# Reshaping a minibinder's interface with PhnG

The target is subunit PhnG of alpha-D-ribose 1-methylphosphonate 5-triphosphate synthase, from an unclassified Halodesulfovibrio.

Target sequence: MNQIPIENRQHWMSVLARTPLADIQAAWGTVSDKPEYTFLRQPETGLVMIHARTNGSGSPFSMGEMTLTRCAVTINNTVGHAYIAGRDKHHAELAAVFDGLLQDPTHNALLTETVIAPLEQKLTEQQQIKAKQVASTRVDFFTMVRGED

Starting design, a 92-residue minibinder: DEEEEFDDDDLEVEELKLSVTLPDSDKEEMEFLKGQLKELAEEKKEEFIAASIKRLEKSGYKVKKIKSKLEAESEKNEVTATVKLKFKLEKN

Predicted starting complex, target first:
Amino acid sequence: MNQIPIENRQHWMSVLARTPLADIQAAWGTVSDKPEYTFLRQPETGLVMIHARTNGSGSPFSMGEMTLTRCAVTINNTVGHAYIAGRDKHHAELAAVFDGLLQDPTHNALLTETVIAPLEQKLTEQQQIKAKQVASTRVDFFTMVRGED
Amino acid sequence: DEEEEFDDDDLEVEELKLSVTLPDSDKEEMEFLKGQLKELAEEKKEEFIAASIKRLEKSGYKVKKIKSKLEAESEKNEVTATVKLKFKLEKN
């Protein structure tokens, strides 16, 4: 058996990043025999710069910033990574731990079935509920474009 | 529906770029960071498109069709995800 495909890892990293912290904490609480881990990289927050260009040839303009928090942990022989939107260091820590555990073939199937799949299902259900609630005509995330003229 | 590029005079080209610099990243970390930044860009794309449609309609256009392309690249300690957008417009 070879290594786990990178697409599978990108998938569970995405689920862990999009899942609210409370749900990740609940999932962590269900893990028996929690492993020891050490930080390879303490949680740290960086800035994601957002730039846009309109009219094809205009100069780029800033649309603000958002934050991204990364963490890396060593669990046994494996390094787990996380990259989480926002500044939540605990979220990044737990996501990195789960990433490390999921890379271990002896834990992957169980954690996929008991943690990743249920979290993904919950995200899908919440996304559908949110889409119905936001089906109104209000649609702006980029508040810098206010439509003034 | 035409899957080819728009070549009419009623074309609006826009771009959304997300970039982050995280020092001391190795190649593997940069690849995963690219994946995560692409996902963030997909989320911001939908919001940016909605804002662009609103702006274009206020300017007297009807948005007929939208095409998008998302690419990510990394160089040294910087990762960039770029969404390129083409809006087919109808004047009215």
């Amino acid at each position: 058996m070879n290594q786990i495909p990178i697409e599978n890892r990108q998938h569970w990293m995405s689920v862990l990043a999009r899942t609210p912290l409370a749900d990740i904490q609940a999932a962590w609480g269900t893990v028996s025999d929690k492993p020891e881990y050490t930080f390879l990289r303490q949680p740290e927050t960086g800035l994601v710069m957002i730039h846009a260009r309109t009219n094809g040839s205009g100069s780029p303009f800033s649309m603000g910033e958002m934050t991204l928090t990364r963490c890396a942990v060593t669990i046994n022989n494996t390094v787990g990574h996380a990259y989480i939107a926002g500044r939540d260091k605990h979220h990044a820590e737990l996501a990195a731990v789960f990433d490390g555990l999921l890379q271990d073939p002896t834990h992957n199937a169980l954690l996929t079935e008991t943690v990743i799949a249920p979290l993904e299902q919950k995200l899908t259900e919440q996304q559908q509920i949110k889409a119905k609630q936001v089906a109104s005509t209000r649609v702006d995330f980029f508040t810098m474009v206010r439509g003034e003229d | 529906d035409e899957e080819e590029e728009f070549d009419d005079d009623d074309l609006e080209v826009e771009e959304l770029k997300l970039s982050v610099t995280l020092p001391d990243s190795d190649k593997e970390e940069m690849e995963f960071l690219k994946g995560q930044l692409k996902e963030l860009a997909e989320e911001k794309k939908e919001e940016f498109i909605a804002a662009s449609i609103k702006r274009l309609e206020k300017s007297g256009y009807k948005v007929k069709k939208i095409k998008s392309k998302l690419e990510a690249e990394s160089e040294k300690n910087e990762v960039t995800a770029t969404v390129k957008l083409k809006f087919k417009l109808e004047k009215n």

The binder's first strand pairs backbone to backbone with the target from Met49 to Gly56. A loop then passes target Arg41 and Arg70, and the binder's first helix lies across the target's sheet and against a target helix. Nothing here was made or tested; all structures and binding effects are computed.

Each candidate carries swaps in the binder and is compared with the working design, the best so far.

## The helix and the paired strand

Q: Binder Glu14 rests on target Thr54, and Phe32 on target Ile6, Arg9, Gln10, Met13 and Tyr83. Glu14Gln with Phe32Glu is predicted to impair recognition. True?

A: True, and severely. Gln14 keeps its contact, while Glu32 pairs with target Arg9 and touches His81 but abandons the other partners. A charge probably cannot replace a ring in this largely hydrophobic patch.

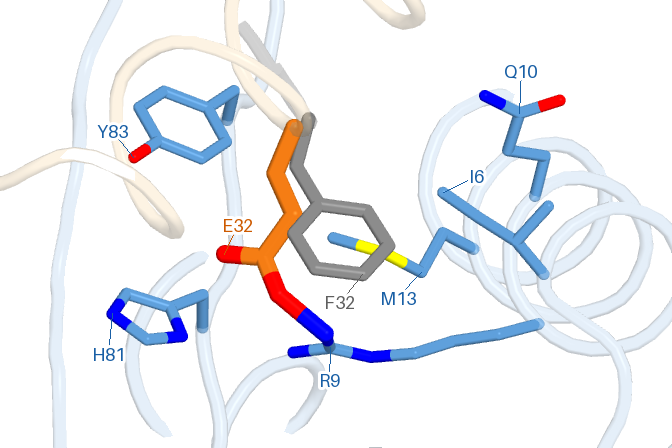
Phe32Glu near target Ile6, Met13 and Tyr83, with the old side chain gray, the new one orange and target residues blue. Only one of the repeated predictions is pictured each time, with dashes for its possible hydrogen bonds; only those that persist from model to model count as bonds in the text.

Q: Binder Glu12 hydrogen-bonds to the target's Asn55 backbone, and Leu18 sits on target Val48 and Ile50. Does Glu12Leu with Leu18Phe enhance predicted affinity?

A: No, it diminishes it. Leu12 loses the hydrogen bond, and Phe18 finds no new partners. Binder Val13 and Arg55 also lose packing, so the larger ring may fit awkwardly.

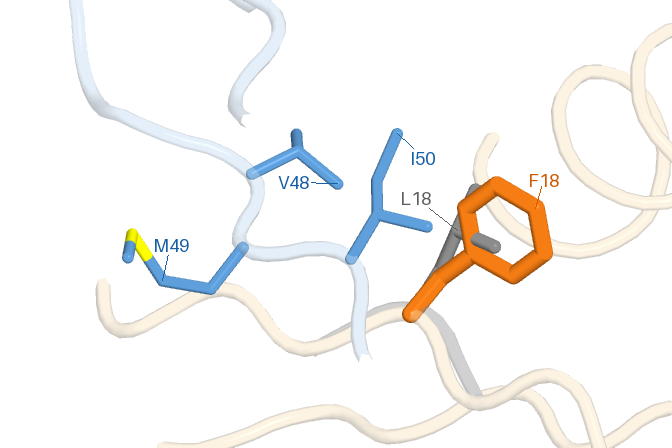
Leu18Phe beside target Val48 and Ile50.

Q: Imagine Glu12Arg with Ser19Ala, changing that same glutamate and a serine whose backbone pairs with target Met49. How would predicted affinity compare?

A: It is roughly unchanged. Arg12 only grazes target Asn55, suggesting the lost bond is dispensable. Ala19 keeps the backbone pairing, which needs no hydroxyl.

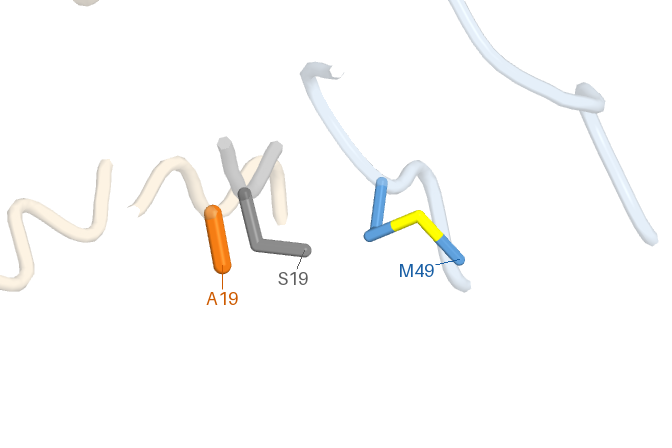
Ser19Ala beside target Met49.

Q: Binder Pro23 bonds through its backbone to target Arg70, and Lys44 leans on target Met66. Is Pro23His with Lys44Trp predicted to bind more strongly or more weakly?

A: More weakly. His23 keeps the bond and Trp44 adds target Ile50, Arg138 and Phe142, but binder Phe48 leaves target Met63. The tryptophan may crowd its neighbor, or the loop may miss proline's rigidity.

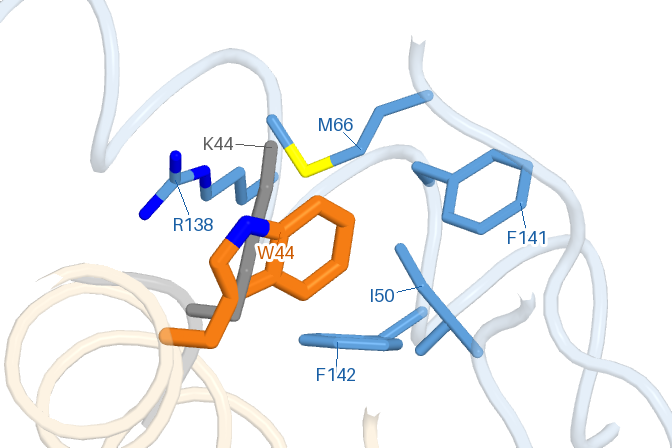
Lys44Trp among target Ile50, Met66, Arg138 and Phe142.

Q: Binder Lys17 pairs with the target's His51 backbone, and Phe48 covers target Ala52 and Met63. Lys17Arg with Phe48Ala is expected to impair recognition. True?

A: True, by a wide margin. Arg17 preserves the pairing, but Ala48 has no steady contact and the strand's tip loses bonds to target Asn55 and Gly56. Removing the ring likely leaves a hydrophobic gap.

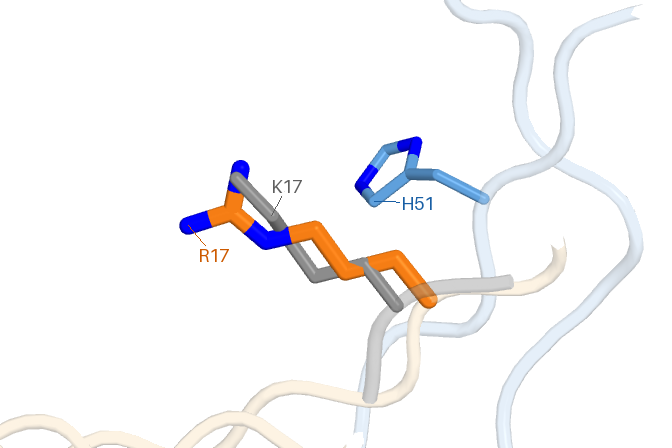
Lys17Arg beside target His51.

Q: Does Glu14Tyr with Ser19Trp, at the strand positions meeting target Thr54 and Met49, enhance modelled affinity?

A: No, it falls. Tyr14 stays on Thr54 and Trp19 spreads over target Met49 and His51, but binder Glu12, Val13 and Arg55 lose contacts. Bulky rings may disturb how the strand sits.

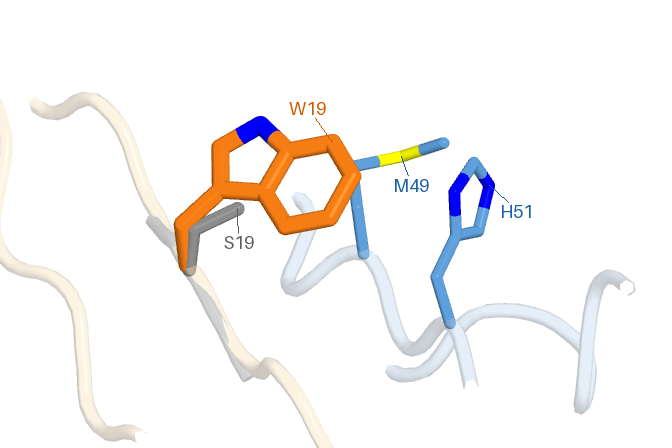
Ser19Trp beside target Met49 and His51.

## Around target Tyr83 and along the sheet

Q: Binder Val13 pairs with target Asn55 and Gly56, while Glu29 forms a salt bridge with target Arg41 and touches His81. How would Val13Gln with Glu29Gln compare?

A: Predicted affinity is comparable. Gln13 keeps only the Asn55 pairing, and Gln29 trades the salt bridge for a hydrogen bond to His81. A neutral polar group seems adequate there.

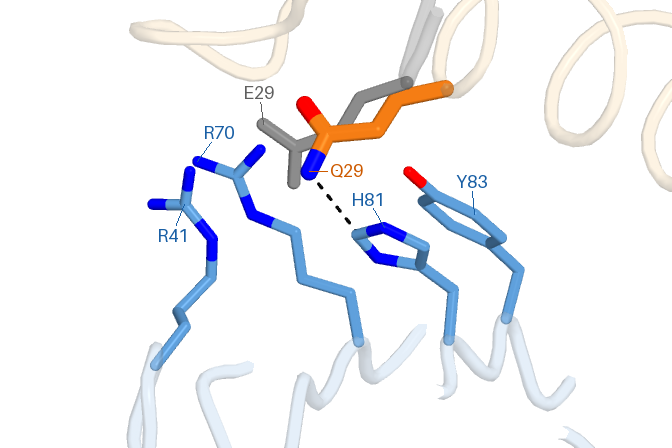
Glu29Gln near target Arg41 and His81.

Q: Binder Lys17 pairs with target His51, and Gln36 lies on target Tyr83. Is Lys17Arg with Gln36Arg a stronger or weaker binder in the model?

A: Stronger, and this candidate becomes the working design. Arg17 pairs as before. Arg36 still lies on Tyr83, but also bonds to its backbone and reaches target Ala17. That longer reach is the likely gain, though neither swap is tried alone.

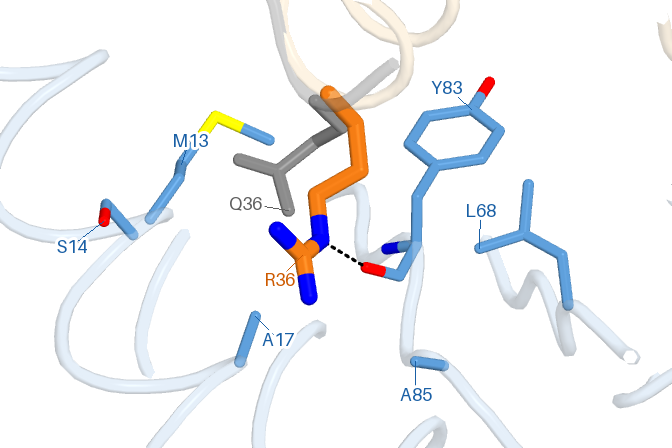
Gln36Arg near target Ala17 and Tyr83.

Q: Binder Glu14 touches target Thr54, and Glu28 forms a salt bridge with target Arg9. Glu14Phe with Glu28Asp is predicted to impair recognition. True?

A: True. Phe14 stays on Thr54, the shorter Asp28 has no steady partner, and the binder shifts, losing bonds at the strand's tip. A ring at 14 may again unsettle the strand.

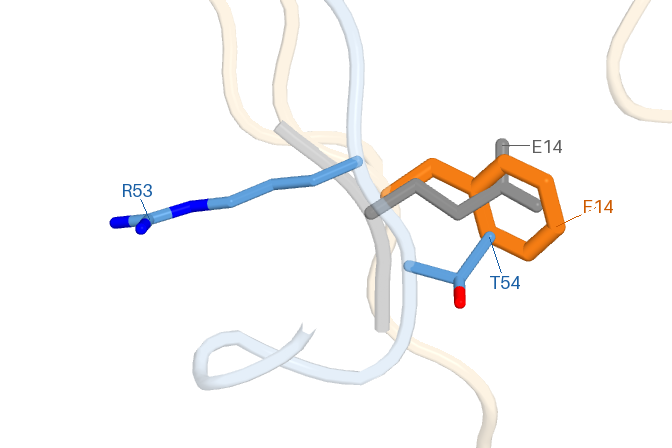
Glu14Phe near target Arg53 and Thr54, with the old binder laid onto the new pose.

Q: Binder Leu16 brushes target Ile50, His51, Ala52 and Met63, and Glu29 meets target Arg41 and His81. Does Leu16Val with Glu29Leu enhance predicted affinity?

A: No, it drops sharply. The model cannot place this binder reliably, so contacts offer no explanation. Leucine may suit the polar site poorly, or valine may weaken the binder's own packing.

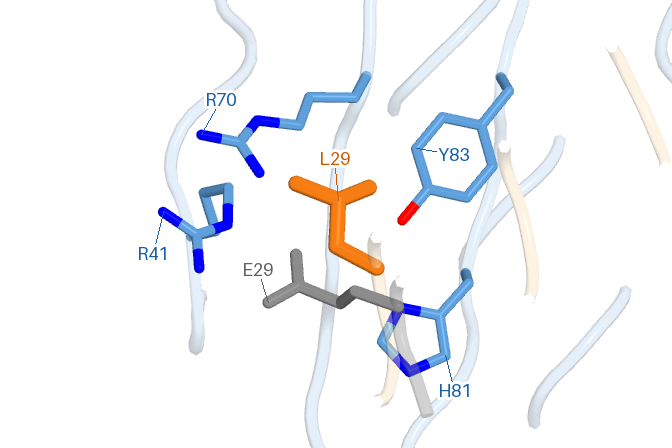
Glu29Leu near target Arg41 and His81, with the variant laid onto the earlier design's pose.

## The loop, the helix and the strand edge

Q: Binder Leu22 touches target Arg70 and Tyr83, while Ala51 has no steady target contact. How would Leu22Phe with Ala51Trp compare in predicted affinity?

A: It is higher, and both swaps join the working design. Phe22 adds target Glu44, Gly46 and Leu68, and Trp51 reaches target Thr54, Phe61, Phe141 and Arg146. Both rings appear to fill unused space, and their contributions cannot be separated.

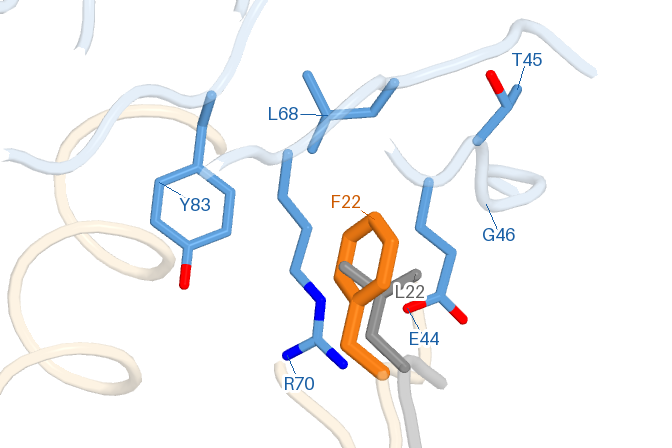
Leu22Phe among target Glu44, Gly46, Leu68, Arg70 and Tyr83.

Q: Binder Arg36 engages target Ala17 and Tyr83, and Arg55 leans on target Thr54. Is Arg36Tyr with Arg55Thr predicted to be stronger or weaker?

A: Weaker. Tyr36 touches target Leu68 and Tyr83 but gives up Ala17 and the backbone bond. Both Thr55 and binder Trp51 are now off Thr54. Arginine's length probably helps at one or both sites.

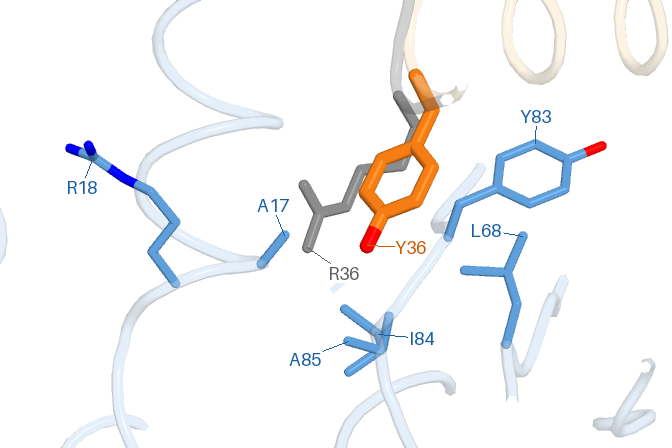
Arg36Tyr near target Ala17, Leu68 and Tyr83.

Q: Binder Glu15 holds target Arg53 by backbone pairing and a salt bridge, and Leu33 rests on target Tyr83. Glu15Gln with Leu33Tyr is expected to impair recognition. True?

A: True. Gln15 loses the salt bridge. Tyr33 gains a bond to target Arg70, but binder Phe22 and Glu29 lose contacts with Tyr83. Lost charge, crowding or both could be responsible.

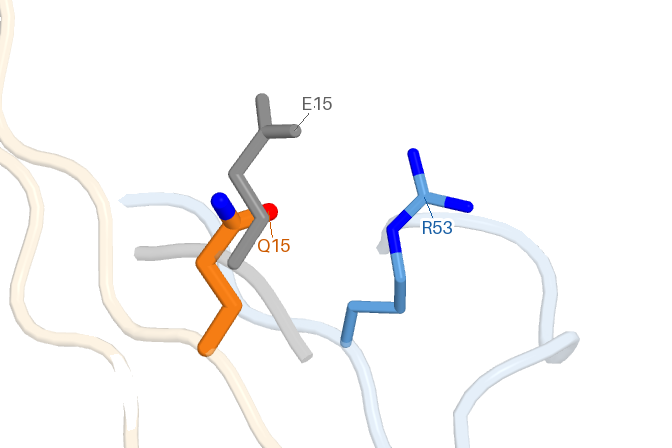
Glu15Gln beside target Arg53.

Q: Binder Ser19 pairs with target Met49, and Glu43 just brushes target Arg18. Does Ser19Arg with Glu43Asp enhance modelled affinity?

A: No, it is comparable. Arg19 keeps the backbone pairing, and Asp43 loses only a marginal contact. Neither original side chain seems to contribute much.

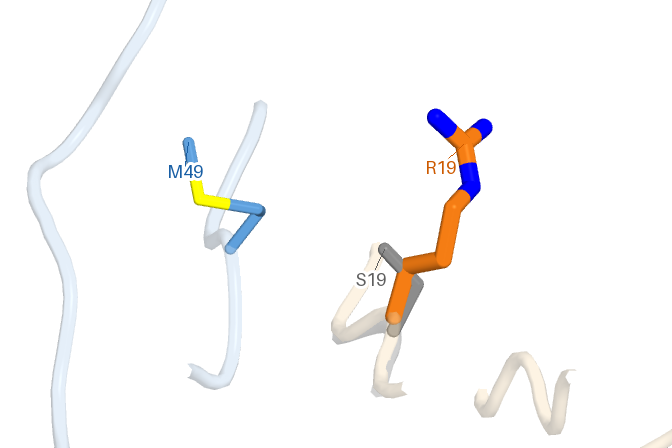
Ser19Arg beside target Met49.

Q: Imagine Leu16Ala with Glu29His. Binder Leu16 skims the target from Ile50 to Ala52 and at Met63, and Glu29 engages target Arg41, His81 and Tyr83. How would predicted affinity compare?

A: It is lower. Ala16 skims less surface. His29 bonds to target Arg70 and Tyr83, while binder Ser25 loses Arg70 and Phe22 loses Tyr83. Histidine may displace its neighbors, though shrinking Leu16 is again a possible cause.

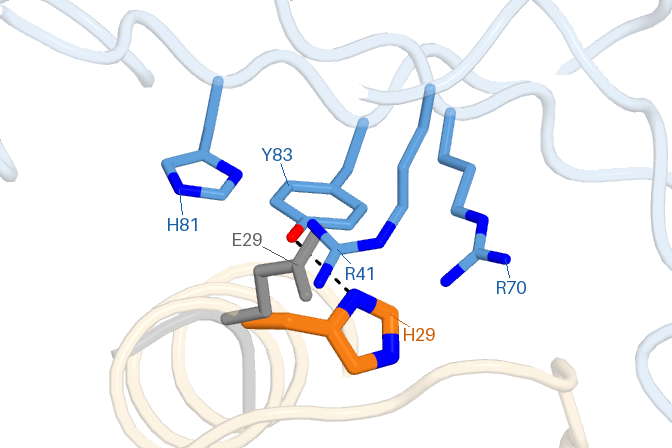
Glu29His among target Arg41, Arg70, His81 and Tyr83.

Q: Binder Glu28 bonds to target Arg9 and His81, and Leu33 lies on target Tyr83. Is Glu28Lys with Leu33Met predicted to be stronger or weaker?

A: Neither; it is about on par. Flexible Met33 keeps the Tyr83 contact. Lys28 puts a positive charge near Arg9 without evident cost, which suggests that salt bridge matters little.

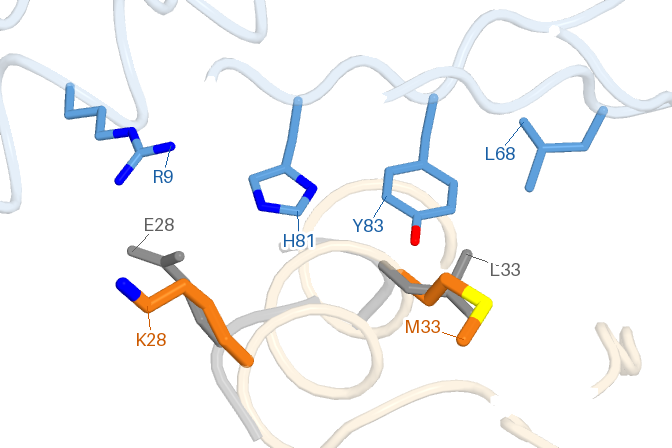
Glu28Lys and Leu33Met near target Arg9, His81 and Tyr83.

## What PhnG wants from a binder

The best design carries Lys17Arg, Leu22Phe, Gln36Arg and Ala51Trp. It is predicted to bind better than the start, with a confidently modelled interface.

Final sequence: DEEEEFDDDDLEVEELRLSVTFPDSDKEEMEFLKGRLKELAEEKKEEFIAWSIKRLEKSGYKVKKIKSKLEAESEKNEVTATVKLKFKLEKN

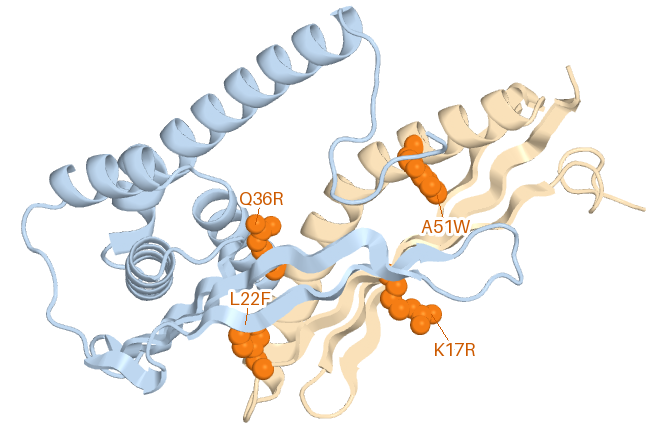
The final complex, with the target pale blue, the binder pale orange and the changed side chains as orange spheres.

The predictions favor a strand paired with the target from Met49 to Gly56, supported by aromatic side chains: binder Phe32 by target Met13 and Tyr83, Phe48 on target Ala52 and Met63, Phe22 by target Leu68, and Trp51 by target Phe61 and Phe141. They also favor arginine at binder position 36, reaching the target's Tyr83 backbone. Because swaps come in pairs, each assignment is an inference.

Binder position 29 accepts glutamate or glutamine, 33 accepts leucine or methionine, and 19 accepts serine, alanine or arginine. The charges at 12 and 28 seem negotiable, while Glu15, Leu16 and Arg55 are safest kept. The predictions argue against removing the rings at 32 and 48, and against adding rings at 14, 18, 19, 33 or 44, where extra bulk comes with lost contacts elsewhere.